The surface that this antibody Fv covered on EsxD, a type VII secretion protein from Mycobacteriaceae, was formed by helices. Charged and polar side chains ran along much of it, interrupted by a small leucine and valine patch under the light chain and a methionine-bearing stretch under the heavy chain.

Target sequence: MALLQVTPEMMRSTAQKIETALEHATVIANQYLANHEAMGAAWQGDGYMSSTNTAGKVQHGLVQATTYGNHLKDGLIKAAMMMEQHEMDASHSFSSFGAVST

Starting design: VH: EVQLLESGGGLVQPGGSLRLSCAASGFNFSGYKMSWVRQAPGKGLEWVSSILADGSDTYYADSVKGRFTISRDNSKNTLYLQMNSLRAEDTAVYYCARMNYTDSSNPRAGTVWGQGTTVTVSS VL: QAVLTQPASLSASPGASASLTCTLRSGFIVGFESIYWYQQKPGSPPQYLLRYYSDSVKQQGSGVPSRFSGSKDASANAGILLISGLQSEDEADYYCMIGQAGGRVFGGGTKLTVL

Structure prediction before any mutation:
């Protein structure tokens, strides 16, 4: 079994994919809400008012989902930065040791 | 320090081709999504193209699709933009940018812009 | 209609505050978007200022003074860049930007004059 390791590059790659997914989700959400608004221009009644209530709940849920996704993206970038700094510190110490021993 | 340096701009006739390069230093280039953004004389910023860190996905503005190709060579820390079938409206300063992360106080992770290279499409 | 609309120019006095707006087109909801802000001085590349999504999800660019801040006005469907304590060096062009399906969209920019 190969050893599985998480690297700063993998964290940043995942953050990039989350970013793209959030952008796609906002396009879909915007299209849904725009279509709902256009429906209101075409008719009125209890069915539309109930649909408006549901659209508001969908919008709120999507804002919460995109908030969570943005937190996850930012957290991965922060973790990658912290791991890169650790790797730099270890590499610097190793290089200094190598220079002395030659 | 993080640096991006564009080159390859110049004067070219309509219908011509040009290849821009962006040399990256001071960060792990292979870990970052990269972008081209242009600015026509006296005009605002216009995003042109982006490429993921490993080169797996590319994205283009509608104004350049089919004419421009973004690529990267991670072994040379270099981003490229191949521009074909150039038009007068492609005249601009072209910036290389690392725009994929909003974090933070660390220059190695934040957004970075090059100084730009000028492309002029004129007969 | 442009996706992001910014007023072409804005003037304010030294020491005052300037509120720069970035209005999203109908069919976009500002609550879903991260709003990125850039400053550009003549003859120079743009410089990143900040990103604002919410009060809990925001970042300041390296070296950007805290007198620059972001917010949103949901009723106007707009992102806002607030610059308080205006200084003469704040005179510049300011651009907003959002991400869209792997791409980016910029506003037309606002020229801020400090008089």

All structures and binding effects described here came from computation rather than experiment. Numbering runs sequentially along each chain, not by an antibody scheme. Binder residues are marked heavy or light, and unmarked residues belong to the target.

At the outset, heavy CDR-H1 met Glu9, Arg12, Gln16 and Glu19, while CDR-H3 rested on Met81. Light CDR-L1 covered the patch around Leu33, Leu62 and Val63, CDR-L2 and nearby framework followed the helix from Val63 to Asp74, and CDR-L3 faced Glu19 and Glu23. Each candidate was made from, and compared with, the working design, meaning the best so far.

The first candidate combined heavy N106D with light R51F and Y53W, and predicted binding was weaker. Heavy Asn106 had touched Met81, light Arg51 had bonded to Asn70 and paired with Asp74, and light Tyr53 had made hydrogen bonds along Val63, Thr66 and Thr67. Phenylalanine cannot supply a salt bridge, but the new complex could not be modelled reliably, so the cause remained uncertain.

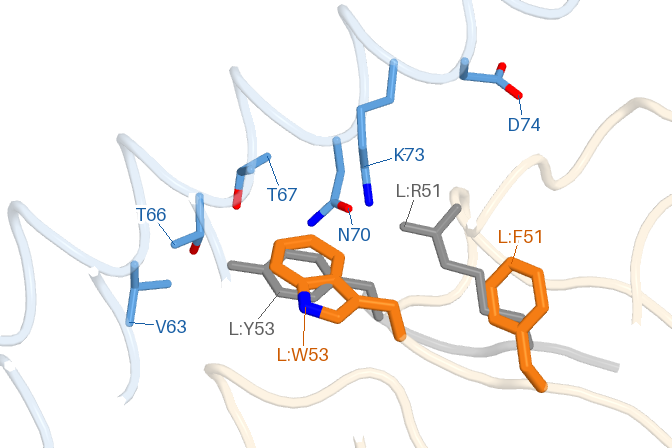
Light Y53W and R51F are shown near Val63, Thr67, Asn70 and Asp74, with old side chains gray, new ones orange and target residues blue. Dashes in these pictures mark polar contacts in a single prediction; the text counts only contacts that most of the models share.

Light Y53R, S56N and V57L together left predicted binding about the same. Light Arg53 still hydrogen-bonded to Thr66 and Thr67, though it lacked the tyrosine's bonds to the target backbone. Light Leu57 added Thr67 to its contacts with Asn70 and His71, and light Asn56, like the serine, only grazed His71. Gains and losses may have cancelled, and the starting design stayed in place.

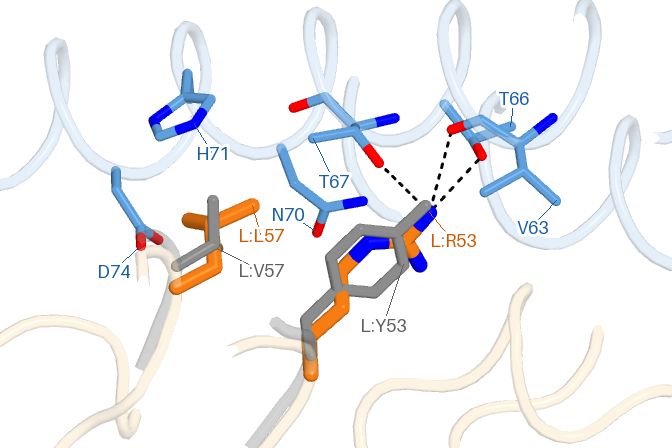
Light Y53R and V57L are shown beside Val63, Thr66, Thr67, Asn70 and His71.

With light S34Y and R51N, predicted binding became weaker. Light Ser34 had sat at the edge of Asn70, where a tyrosine would need far more room, and light Asn51 lacked the charge that had paired with Asp74. Either could have mattered, but there was no dependable model of the new contacts.

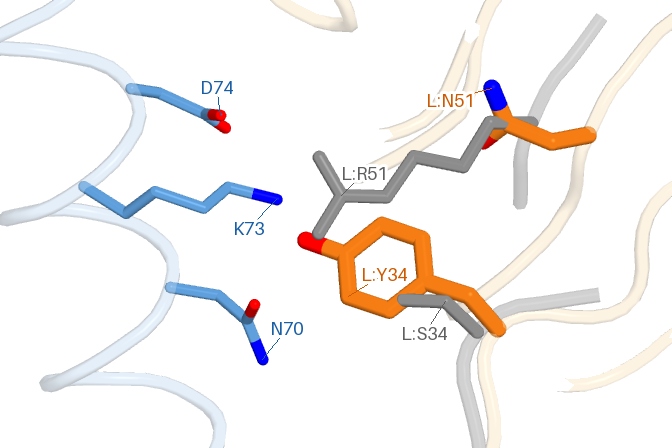
Light R51N and S34Y are shown with Asn70, Lys73 and Asp74.

Heavy A109Y and light F28I gave stronger predicted binding. Heavy Tyr109 lay against Met81, as the alanine had, while heavy Arg108 gained contact with Met88 and heavy Asn106 left Met81. Light residue 28 merely brushed Asn30 in either form. An aromatic ring offers a methionine more surface than a methyl group does, a plausible benefit, although the replacements were not separated. Both entered the working design.

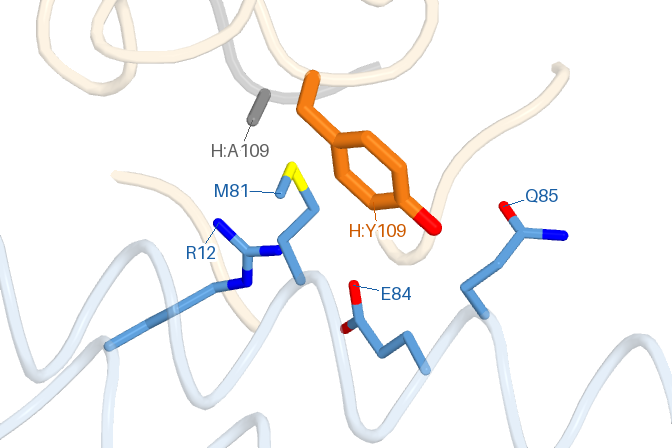
Heavy A109Y is shown among Arg12, Met81, Glu84 and Gln85.

The next candidate carried heavy A53S and light I29L, and its predicted binding was stronger. Heavy Ser53 kept the alanine's backbone hydrogen bond to Gln16 and added one from its hydroxyl, a small polar group well suited to a glutamine amide. Light Leu29 retained the backbone bond to Asn30 but leaned on Gln59 instead of Leu33. Both replacements were carried forward.

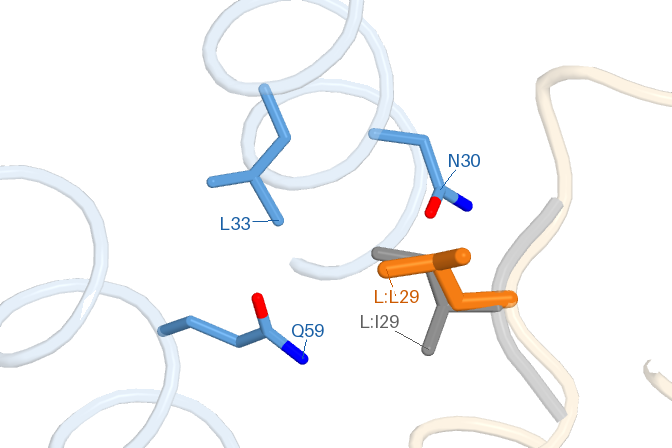
Light I29L is shown with Asn30, Leu33 and Gln59.

Heavy S53A with heavy Y101R made predicted binding much weaker. The alanine gave up the hydroxyl bond to Gln16. Heavy Tyr101 had held no lasting contact, whereas the arginine reached Lys73, Asp74 and Ile77 and formed a salt bridge with Asp74. That also put its positive charge close to Lys73, so repulsion may have added to the cost of the lost bond. A new salt bridge has to be judged together with its neighbours.

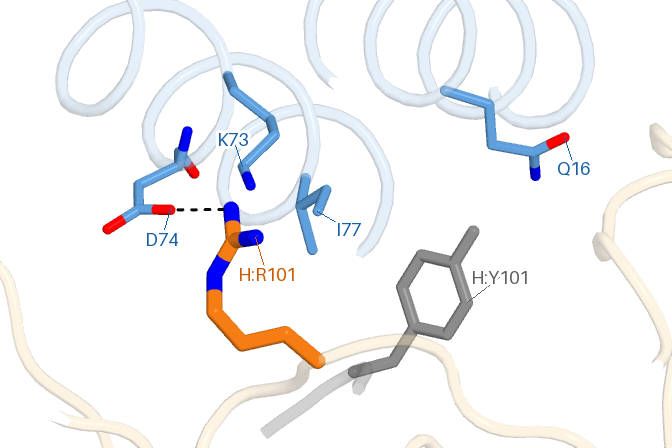
Heavy Y101R is shown with Lys73, Asp74 and Ile77.

For heavy S53L paired with light A101N, predicted binding was weaker. Heavy Leu53 settled against Glu9 and Ser13 and lost the serine's hydrogen bonding to Gln16. Light Asn101 made a backbone bond to Glu23, which the alanine had only skimmed. Leucine was probably a poor exchange on so polar a surface, and the working design kept its serine.

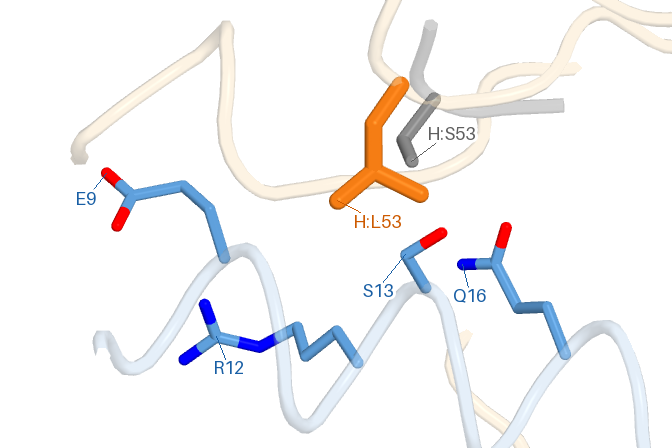
Heavy S53L is shown beside Glu9, Arg12, Ser13 and Gln16.

A candidate with heavy D103V and light I28L and V57Y had far weaker predicted binding. Yet each new side chain touched more of the target: heavy Val103 met Asp74 and Lys78, light Leu28 pressed on Asn30, and light Tyr57 reached beyond His71 to bond with Lys73 and Asp74. Meanwhile, light Arg51 lost its bond to Asn70, and light Tyr53 its bond to the Thr67 backbone. Crowding around the charged Asp74 may have disturbed a better arrangement.

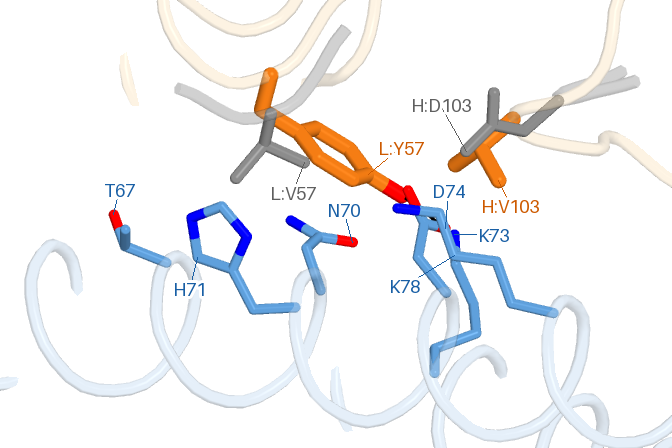
Light V57Y and heavy D103V are shown near Asn70, His71, Lys73, Asp74 and Lys78.

Light L29I, F32L and S34N came next, and predicted binding grew stronger. Light Ile29 returned to Leu33. Light Leu32 covered less than the phenylalanine but held Thr26, Leu62 and Val63, and light Asn34 made a hydrogen bond to Asn70, which the shorter serine had hardly reached. Light Glu33 also bonded to Asn30, although light Arg51 and Tyr53 lost bonds to Asn70 and Thr67, respectively. A compact hydrophobe flanked by polar partners may have fitted better, and all three replacements passed into the working design.

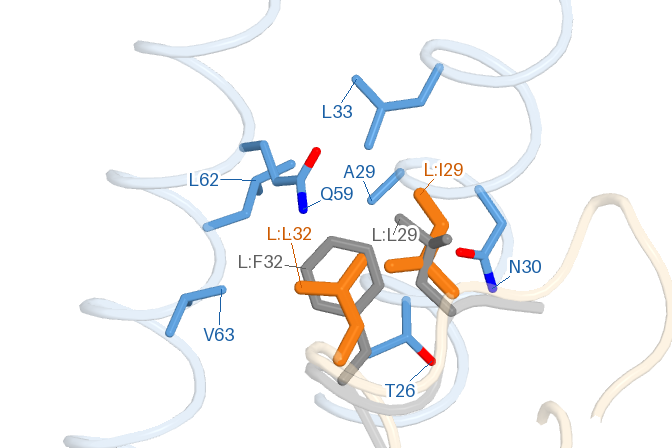
Light F32L and L29I are shown against Thr26, Asn30, Leu33, Gln59, Leu62 and Val63.

When light S56N was joined by light G99R, predicted binding was much weaker. Light residue 56 stayed on the fringe near His71. Light Arg99, replacing a glycine that scarcely met Glu23, lay against Glu19 and Glu23 and formed a salt bridge with Glu19. However, light Arg104 lost its own bridge to Glu19, and heavy Tyr59 and light Ala101 came away from Thr20 and His24. The new arginine seemed to compete for an acidic site that was already served.

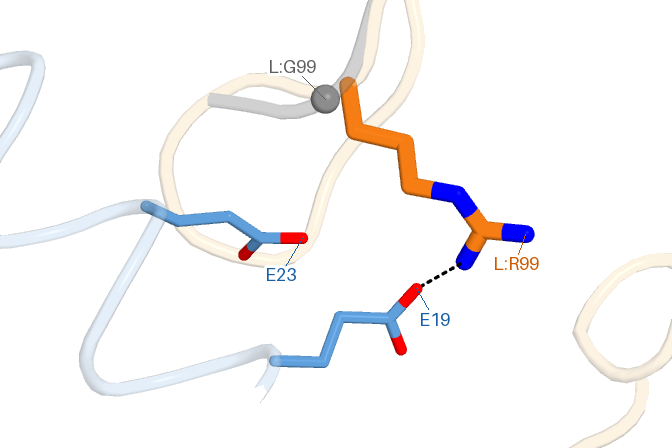
Light G99R is shown with Glu19 and Glu23.

Heavy N100E and light G99S produced no appreciable change in predicted binding. Both positions had been marginal; now heavy Glu100 formed a salt bridge with Arg12 and touched Ile77, and light Ser99 bonded to Glu23. Elsewhere, light Leu32 left Thr26 and Val63, and light Tyr53 lost its bond to the Val63 backbone. Those losses may have offset the polar gains, and neither replacement was kept.

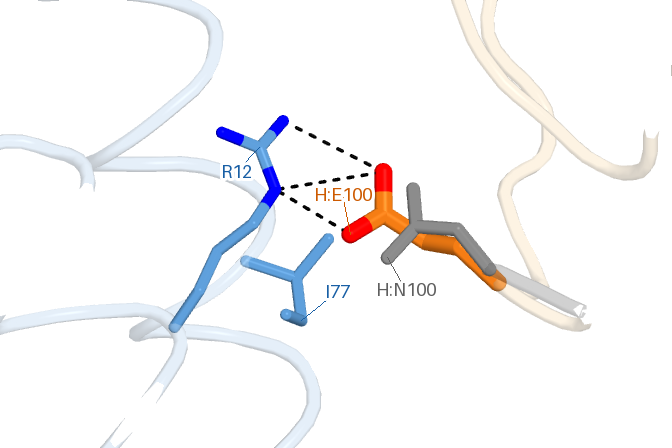
Heavy N100E is shown with Arg12 and Ile77.

Combining heavy G31F with light Y53M and V57Y led to far weaker predicted binding. Heavy Phe31 spread over Pro8, Glu9, Arg12 and Glu84, where the glycine had made little contact, while heavy Asn28 and Tyr32 lost their bonds to Glu9 and Arg12. Light Met53 held only Thr66, having no hydroxyl for the Val63 backbone, and light Tyr57 again reached Asp74. Extra bulk apparently did not repay the lost hydrogen bonds.

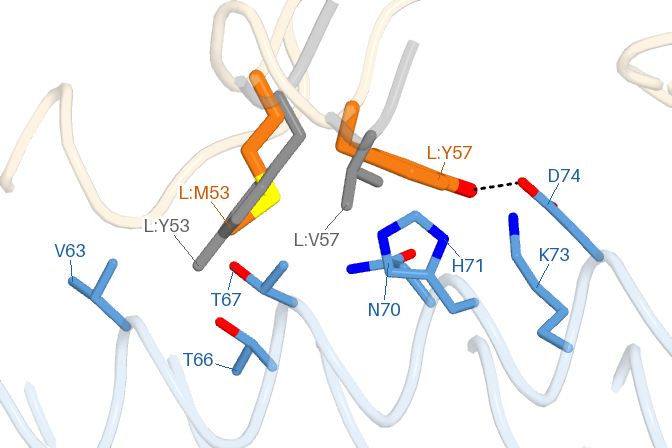
Light V57Y and Y53M are shown along Val63, Thr66, Thr67, Asn70, His71 and Asp74.

With heavy Y109A and light A101V, predicted binding turned weaker. Heavy Ala109 still touched Met81 but no longer reached Glu84. Light Val101 added Glu23 to its contact with His24, while heavy Tyr59 left Thr20 and light Glu33 lost its bond to Asn30. This agreed with a useful role for heavy Tyr109, though again a second replacement shared the result.

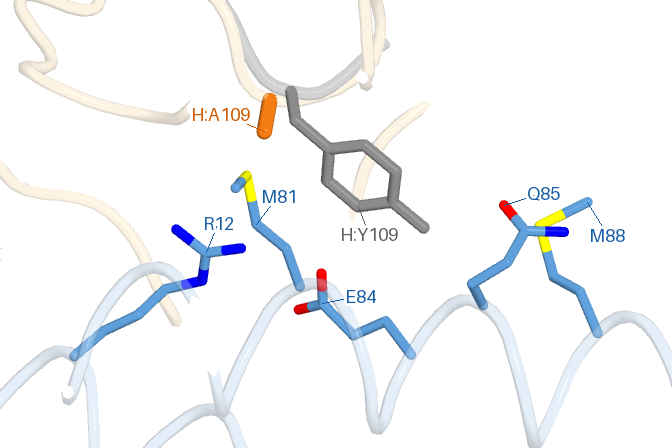
Heavy Y109A is shown near Met81, Glu84, Gln85 and Met88.

Heavy G31P and Y32E, neighbours in CDR-H1, weakened predicted binding. Heavy Pro31 gained contact with Glu9 and a backbone bond to Gln16. Heavy Glu32 formed a salt bridge with Arg12, in place of the tyrosine's hydrogen bond and packing, and heavy Ser53 lost its side-chain bond to Gln16. A charge pair that must compete with water may have been worth less than a ring lying along the arginine.

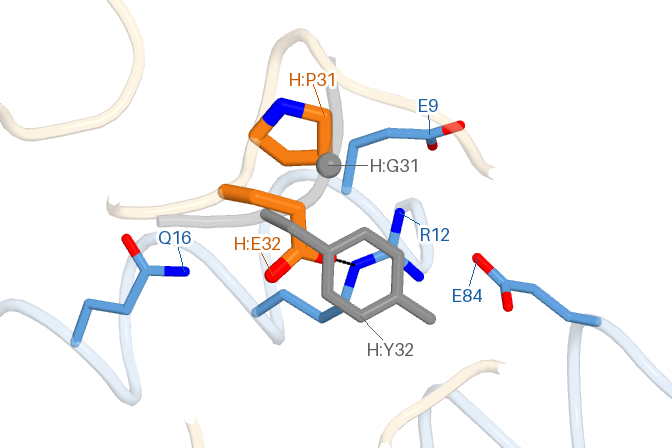
Heavy G31P and Y32E are shown with Glu9, Arg12, Gln16 and Glu84.

After light R51K and A101K, predicted binding was essentially unchanged. Light Lys51 preserved the salt bridge to Asp74, still close to Lys73, suggesting that either positive side chain could serve. Light Lys101 extended from His24 to Val27, and heavy Tyr109 gained contact with Gln85, without evident net benefit. The working design stayed as it was.

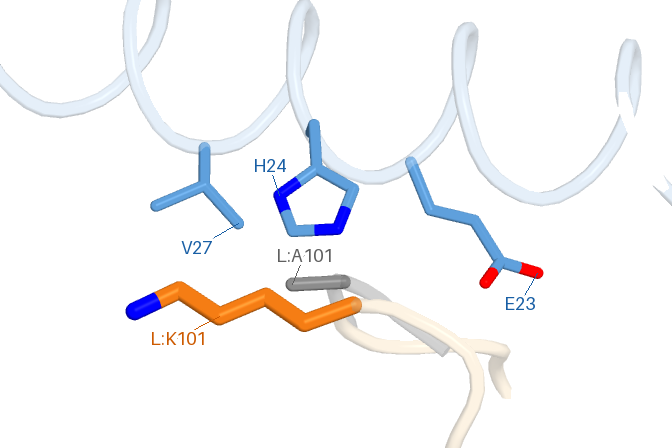
Light A101K is shown beside Glu23, His24 and Val27.

Heavy S53N together with light S56R yielded weaker predicted binding. Heavy Asn53 bonded to the backbone of Glu9 rather than to Gln16, and light Arg56 made only a glancing contact with His71, much as the serine had. Losing Gln16 was the likelier cause, which suggested that polarity alone was not enough at heavy position 53.

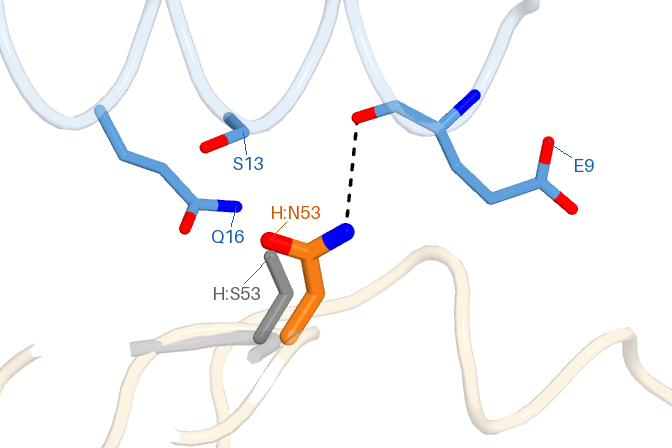
Heavy S53N is shown with Glu9, Ser13 and Gln16.

Heavy Y59S and light V57N made predicted binding far weaker. Heavy Tyr59 had rested on Thr20, but the serine found no stable partner. Light Val57 had fitted against Asn70 and His71, which the asparagine only brushed. Both replacements removed packing, and gains elsewhere, including a bond from light Tyr53 to Thr67, apparently could not compensate.

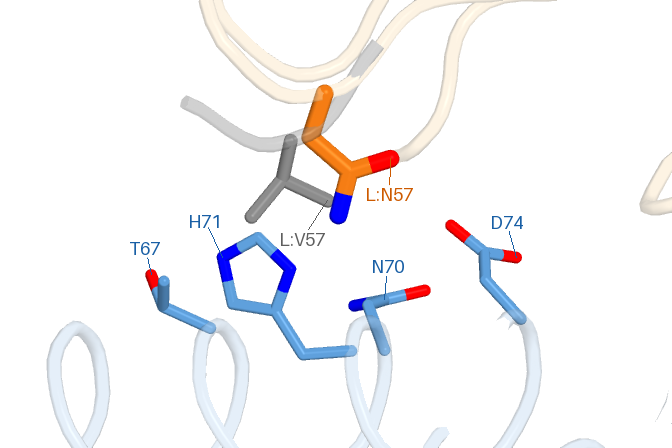
Light V57N is shown near Thr67, Asn70, His71 and Asp74.

With light I29N and G103I, predicted binding held about level. Light Asn29 lost the isoleucine's contact with Leu33 but kept the backbone bond to Asn30, and light residue 103 remained at the margin of Glu23. That backbone bond had persisted with isoleucine, leucine and asparagine, so it may have mattered more than the side chain. Neither replacement was adopted.

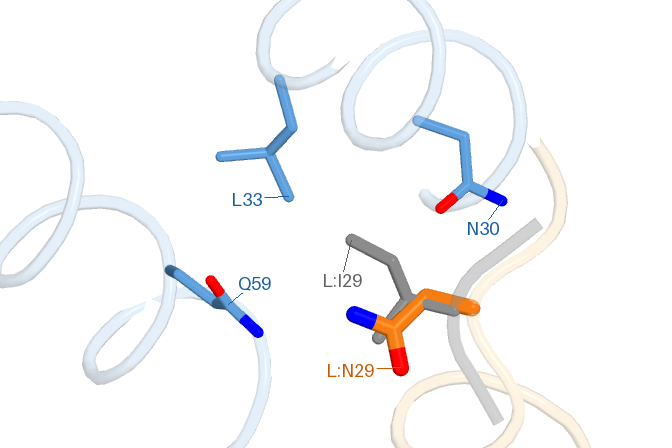
Light I29N is shown with Asn30, Leu33 and Gln59.

The best design overall was the one produced by light L29I, F32L and S34N. It differed from the start by heavy A53S and A109Y and light F28I, F32L and S34N, light position 29 having returned to isoleucine. Its predicted binding was much stronger than that of the start, and its interface was modelled with moderate confidence.

Final design: VH: EVQLLESGGGLVQPGGSLRLSCAASGFNFSGYKMSWVRQAPGKGLEWVSSILSDGSDTYYADSVKGRFTISRDNSKNTLYLQMNSLRAEDTAVYYCARMNYTDSSNPRYGTVWGQGTTVTVSS VL: QAVLTQPASLSASPGASASLTCTLRSGIIVGLENIYWYQQKPGSPPQYLLRYYSDSVKQQGSGVPSRFSGSKDASANAGILLISGLQSEDEADYYCMIGQAGGRVFGGGTKLTVL

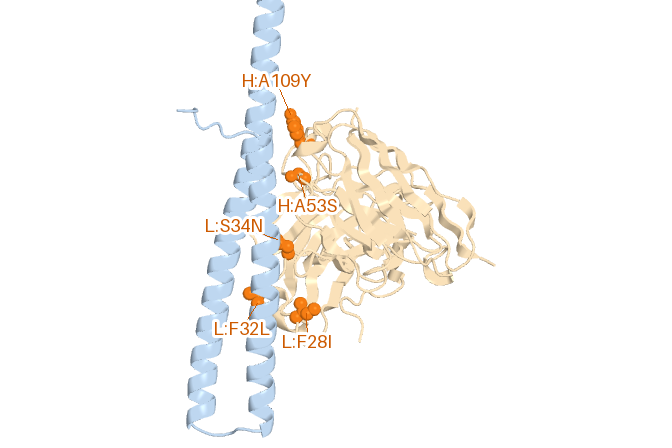
The whole final complex is shown with the target pale blue, the binder pale orange and the side chains that differ from the start as orange spheres.

Because replacements always came in groups, the preferences at single positions remained inferences. On the heavy chain, the predictions favored a small hydroxyl at heavy 53 for Gln16, and tyrosines at heavy 32, 59 and 109 to lie against Arg12, Thr20 and the Met81 and Glu84 pair. Heavy Lys33 and light Arg104 supplied positive charge for the acidic site at Glu19 and Glu23.

On the light chain, they favored a compact hydrophobe at light 32 for Leu62 and Val63, an amide at light 34 for Asn70, and a positive side chain at light 51 for Asp74. Light 53 suited a long hydrogen-bond donor such as tyrosine or arginine, and light 57 a modest aliphatic group such as valine or leucine. The predictions went against candidates with tyrosine or asparagine at light 57, an extra arginine beside Lys73 or Glu19, or a replacement for heavy Gly31. On this surface, new contacts seldom helped when they displaced ones the binder already made.